The starting design is a 64-residue minibinder that lays a short strand along its target, a barstar family protein from an unclassified Streptomyces, and rests three helices on the surrounding surface. All structures and outcomes here are computed, not measured in an assay.

Target: MVDRLPVDEVAPESGLLYVARLDGRRMGDRDGVFARFQEELRLPDYFGWNWDALIDCLRDLRWLGAERCLLVVEHAEALLADHPGERAELLETLERLSAGSAGGAGRGRVPLRVVLLAD

Starting binder: QEEERERREAKVEEVLRRMERLRREGRPNIIPVPDFDDADWDALVKKMEKKGLSVSEFAKRAKQ

Computed backbone of the complex, before any changes:
Amino acid sequence: MVDRLPVDEVAPESGLLYVARLDGRRMGDRDGVFARFQEELRLPDYFGWNWDALIDCLRDLRWLGAERCLLVVEHAEALLADHPGERAELLETLERLSAGSAGGAGRGRVPLRVVLLAD
Amino acid sequence: QEEERERREAKVEEVLRRMERLRREGRPNIIPVPDFDDADWDALVKKMEKKGLSVSEFAKRAKQ
């Protein structure tokens, strides 16, 4: 495999992007979702391990130390695949959070965008 | 304007390269980026979505 990406690039003084990669195959039920989100987004100790708590955290993200957050869900067809009600609600929530962040960069919160990848 | 589009594309490609590097090396999850305005940000997301389905498409399929 040939990789042409720079390996020793000096960081510019512009900004920081936080990238969270979530494997949908490890998020087949709600406990898996909470665990992967907690781990990859470093959710704070006060995270309550329920849907409302997760959504509140995703509207905040200020602990990440970055100016923008990109959430990438890989193998997204596996996400809550056997739990269609919860899957539909989470996907709708992610869509709203991602769409709502487009114009919100100047409000002191960390804008979030979500990308879902198959396979 | 062509020059502005080319500059935006170059910034997006650089960020994609940095993201791929971090993916191969594992964490940390933070990368330095050039100053992005909302249009640059939208272009990055749109480019990534061409490799998969958008959040809207997944949400629609989940409602059915």

The binder's N29, I31 and V33 form backbone hydrogen bonds with the target's V19, L17 and G15. Its second helix sets W41 against target residues including L17 and L70, while D38 and D42 form salt bridges with the target's R68 and R113. Its third helix reaches the target's E95 and L116. Each round mutates the parent sequence, meaning the best binder so far.

## Round 1: I30M

The binder's I30, in its strand, lies against the target's L16 and Y18. I30M is likely a wash for binding, so the parent stays. Methionine keeps those contacts and reaches target A66, apparently to little effect.

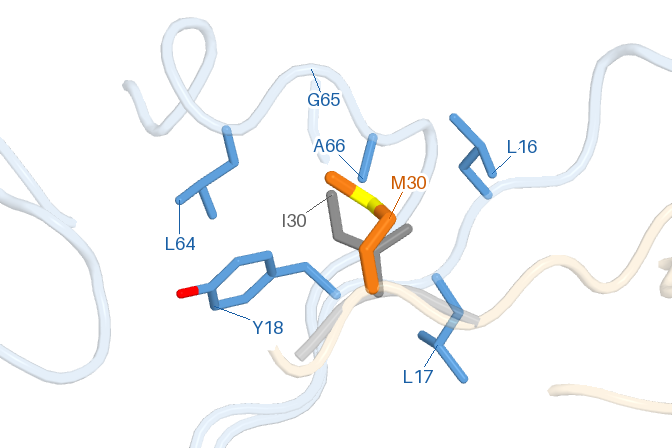
I30M near target L16, Y18 and A66, with the old side chain gray, the new one orange and target residues blue. Here and below, any dashes link polar atoms that lie close in one sampled model; a bond that most other predictions lack is treated as absent in the text.

## Round 2: E20D

In the binder's first helix, E20 only grazes target R21. With E20D, the binder is predicted to hold the target about as firmly, and the parent is unchanged. The shorter aspartate makes no lasting contact, but there was probably little to lose.

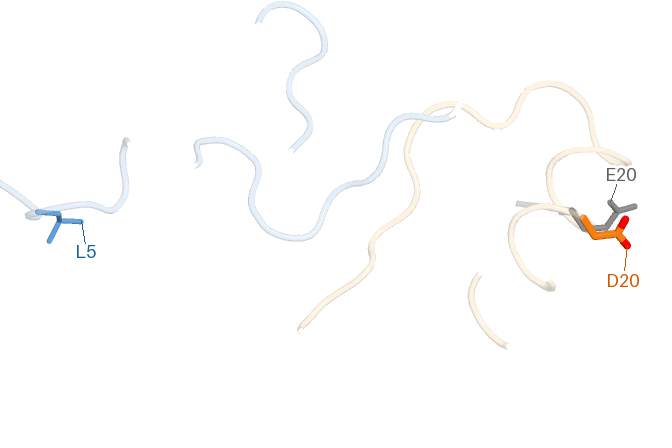
E20D, shown with target L5.

## Round 3: L53M and A59R

Binder L53, in a loop, brushes target L116, and A59, in the third helix, brushes target L91. Given L53M and A59R, the variant is expected to surpass the parent in binding, and both carry forward. M53 forms a backbone hydrogen bond with L116. R59 lies along target L91 and E92 and makes a salt bridge with E95. Arginine's long stem and positive tip suit this partly greasy, partly acidic patch, though either mutation could account for the gain.

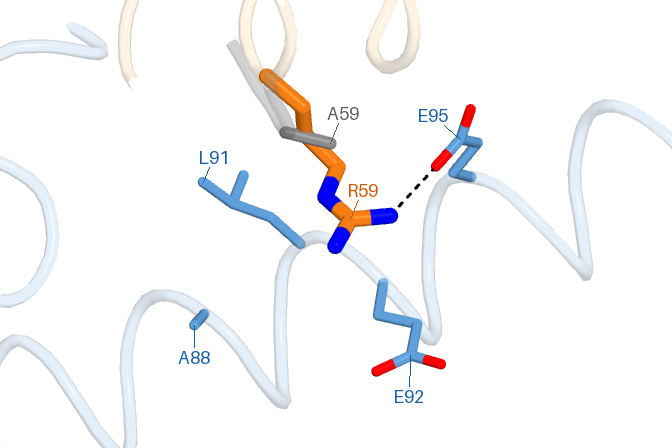
A59R beside target L91, E92 and E95.

## Round 4: A62L

Farther along the third helix, A62 has no persistent contact with the target. With A62L in place, predicted binding rises, giving a new parent. Leucine rests against target R87, probably covering the nonpolar part of a side chain that alanine could not reach.

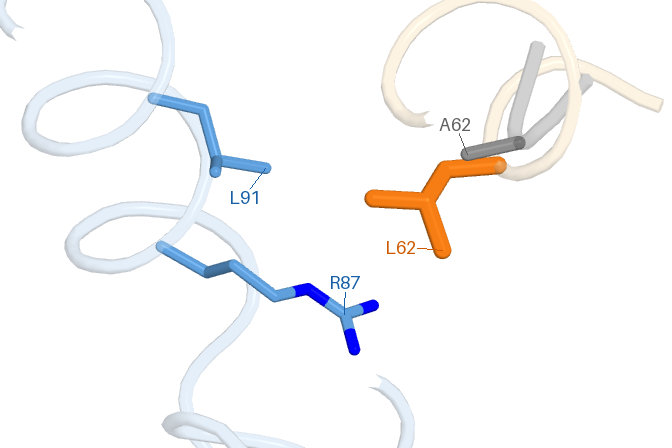
A62L with target R87 and L91.

## Round 5: V33I and V45L

The binder's loop residue V33 touches target G15 and L17, and V45, in the second helix, touches target R113. Making V33I and V45L together yields a binder predicted to be looser than the parent, so both are dropped. The new residues keep the same partners, but binder N29 and F36 each lose a hydrogen bond. Extra bulk at either site may disturb the fit.

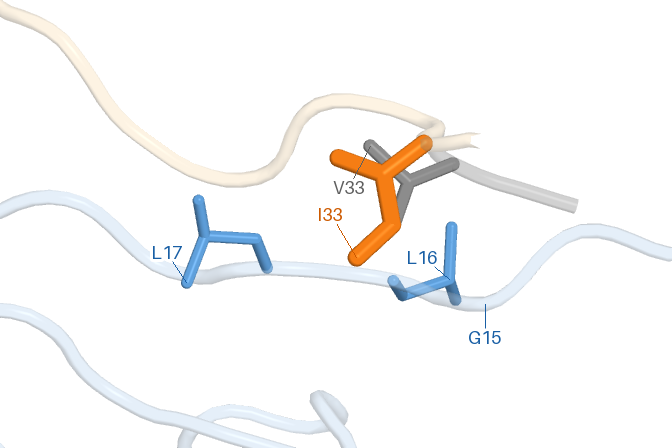
V33I beside target G15, L16 and L17.

## Round 6: V33T

V33T changes only the valine whose backbone bonds to target G15. It likely makes little difference to binding, and the parent stands. Threonine, similar in shape to valine, adds a hydrogen bond to the G15 backbone. Binder F36 loses its bond to target R68, which may offset this.

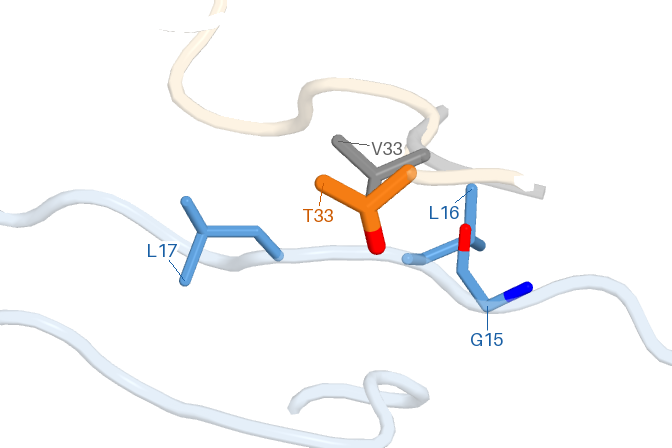
V33T next to target G15, L16 and L17.

## Round 7: N29E

Just before the binder's strand, N29 hydrogen-bonds to the backbone of target V19 through both its backbone and its side chain. With N29E, the modelled grip is about as firm, so asparagine stays. Glutamate keeps the backbone pairing but loses the side-chain bond, which therefore seems dispensable.

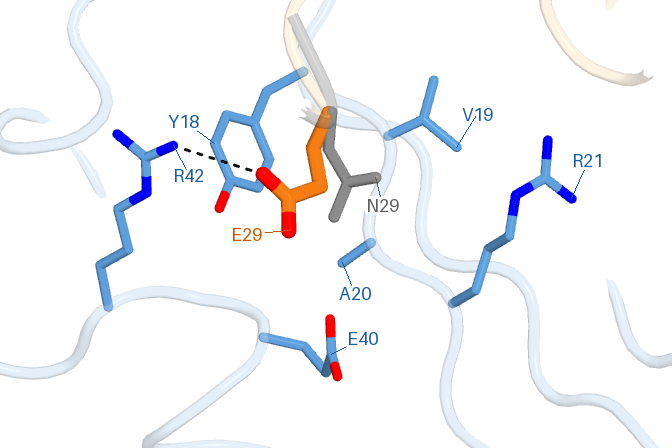
N29E among target Y18, V19 and R21.

## Round 8: E49L

E49, in the binder's second helix, leans on target V115. Given E49L, the variant should roughly equal the parent in predicted binding, and it is not kept. Leucine touches the same valine, so glutamate's carbon stem may already supply what this spot needs.

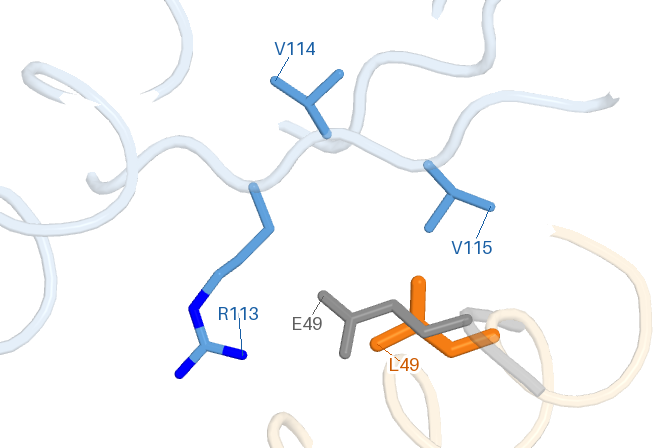
E49L near target R113, V114 and V115.

## Round 9: D37E

The binder's loop residue D37 makes only glancing contact with target R68. With D37E in place, computed binding stays level and the parent remains. The longer acid still only skims R68 and forms no steady salt bridge.

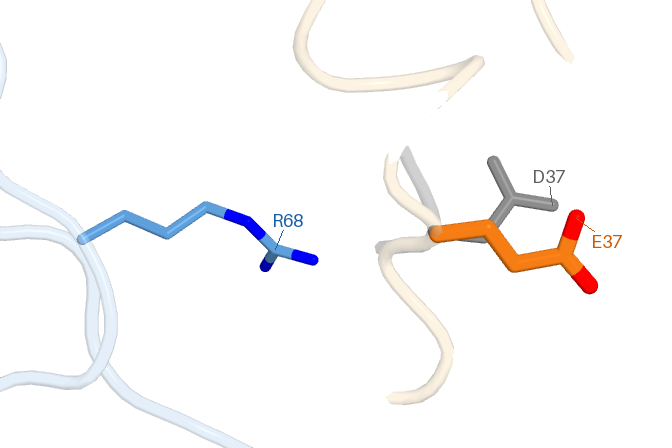
D37E with target R68.

## Round 10: W41F and A43L

In the second helix, binder W41 sits against target L17, R68, C69, L70 and R113, while A43 makes no steady contact. W41F with A43L produces a binder predicted to be tighter, and it becomes the parent. F41 keeps all those partners except C69, and L43 remains out of contact. The smaller ring may fit more comfortably, or leucine may support the binder's own fold. The contacts do not settle which.

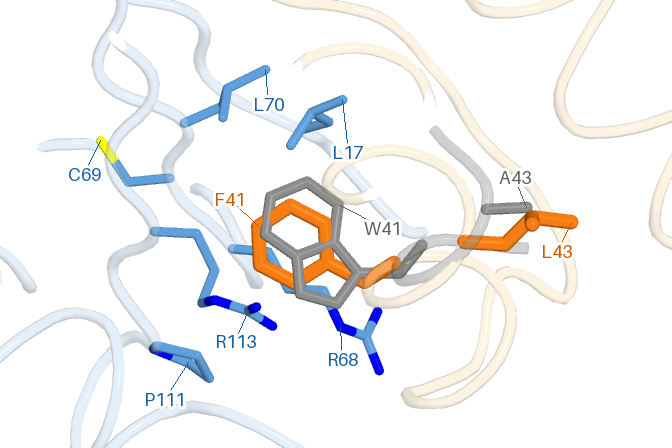
W41F and A43L, with target L17, R68, L70 and R113.

## Round 11: D38T

Binder D38 forms a salt bridge with target R68 and now also touches G103 and G104. D38T is likely neutral for binding and is not adopted. Threonine retains only the G103 contact, suggesting that the salt bridge contributes little overall.

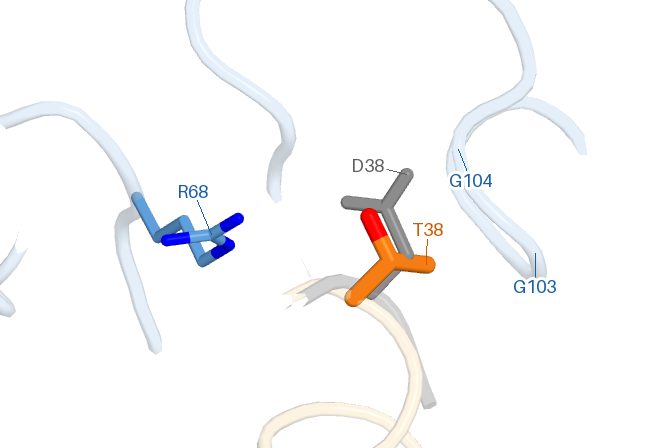
D38T near target R68, G103 and G104.

## Round 12: I30V

I30V shortens the binder's strand residue that meets target L16 and Y18. The binder is predicted to hold on about as firmly, so isoleucine stays. Valine keeps both contacts. Taken with methionine earlier, this suggests a site that tolerates nonpolar side chains of varied size.

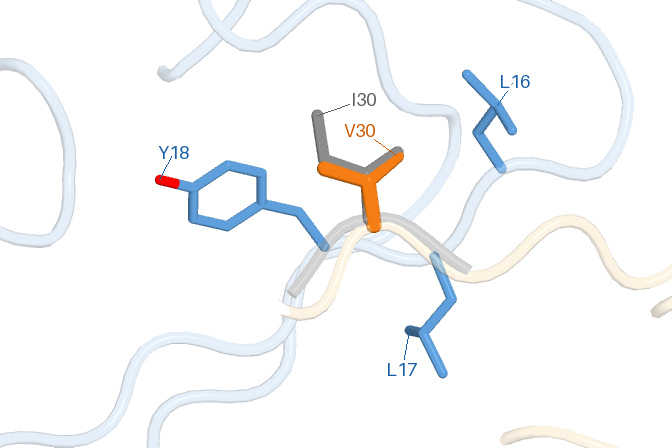
I30V against target L16 and Y18.

## Round 13: R23A and D37E

R23, in the binder's first helix, lies against the like-charged target R21, and D37 skims target R68. Given R23A and D37E, the variant is expected to match the parent in binding, and neither is retained. A23 still touches R21, and E37 remains marginal. The neighboring positive charges were perhaps costing little.

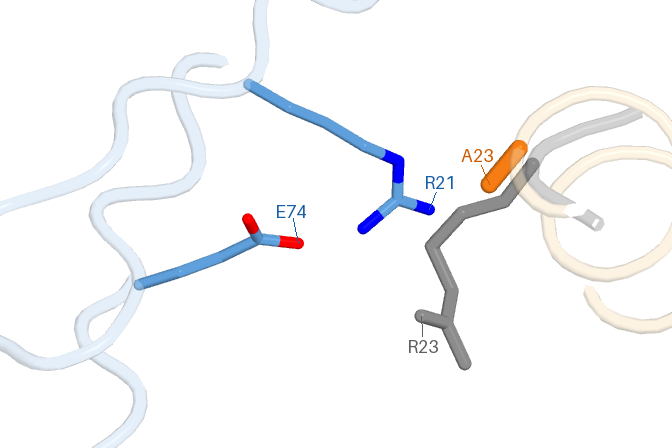
R23A with target R21 and E74.

## Round 14: N29E

N29E returns on the present parent, where asparagine still bonds to the backbone of target V19. This time predicted binding rises, and the mutation carries forward. E29 keeps the backbone pairing and now also meets target R21 in a salt bridge, absent in round 7. That bridge plausibly explains the gain. The parent has since acquired W41F and A43L, though how these would help it form is unclear.

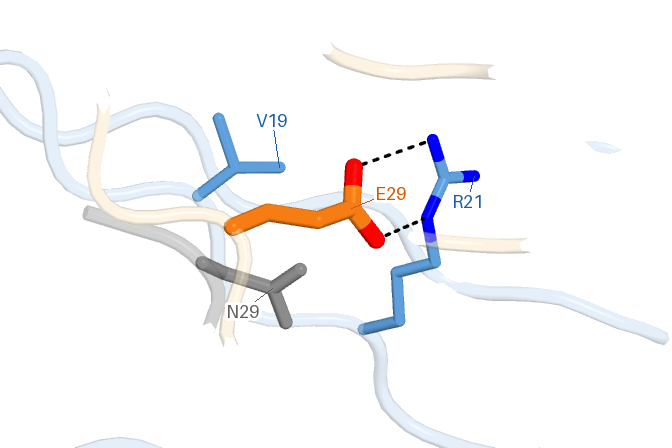
N29E with target V19 and R21.

## Round 15: M53W

The binder's M53 shares a backbone hydrogen bond with target L116. M53W gives a binder predicted to be far looser, so methionine stays. Tryptophan loses that bond and lies against target L117, and the binder shifts its pose. The large ring probably cannot fit while the backbones remain paired.

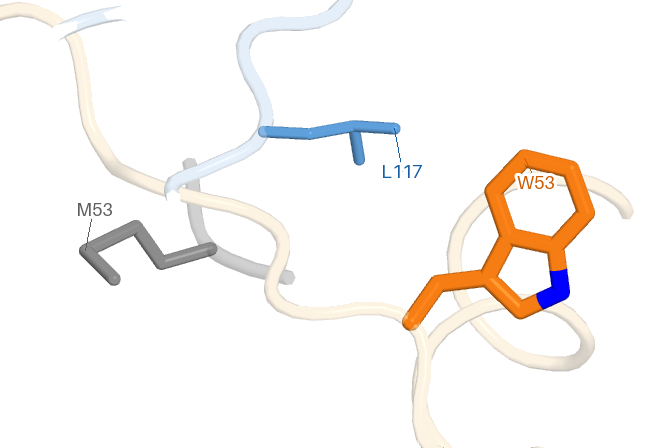
M53W near target L117, with the old binder overlaid on the new pose.

## Round 16: V33L and F36L

In the loop after the binder's strand, V33 bonds to target G15, while F36 bonds to target R68 and rests against it. V33L with F36L is likely a major setback for binding, and both are discarded. The leucines keep those interactions, and L33 touches target L17, but binder P32 loses contact with target L16 and E29 lies less closely against R21. The loop may be reshaped, although the contacts explain so large a drop poorly and neither mutation can be singled out.

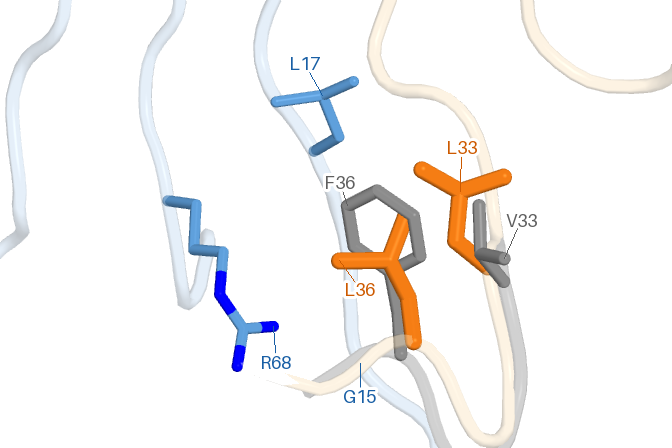
V33L and F36L, with target G15, L17 and R68.

## What the target wants

The best design is the parent from round 14, carrying N29E, W41F, A43L, L53M, A59R and A62L. It is predicted to bind far better than the start, with a confidently modelled interface.

Final binder: QEEERERREAKVEEVLRRMERLRREGRPEIIPVPDFDDADFDLLVKKMEKKGMSVSEFRKRLKQ

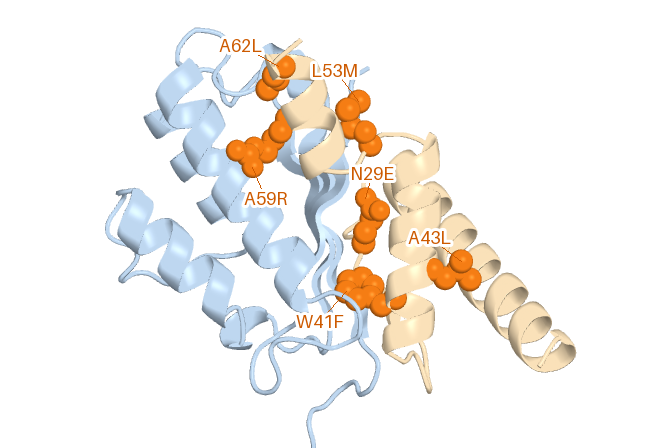
The final complex, with the target pale blue, the binder pale orange and side chains that differ from the start as orange spheres.

The predictions favor a binder that pairs its backbone with target G15, L17, V19 and L116, using binder positions 33, 31, 29 and 53. Around that framework, they favor glutamate at 29 where it can reach target R21, a nonpolar residue at 30 over L16 and Y18, and leucine at 62 against R87. Methionine at 53 is favored together with arginine at 59, which faces L91 and E95. So is phenylalanine at 41, against L17 and L70, together with leucine at 43.

The changes tried at binder positions 20, 23, 37, 38 and 49 make little predicted difference. Position 33 is best kept valine-sized, although the larger residues there were tested only alongside other mutations. The predictions argue against V33I with V45L, and most strongly against V33L with F36L or a tryptophan at 53.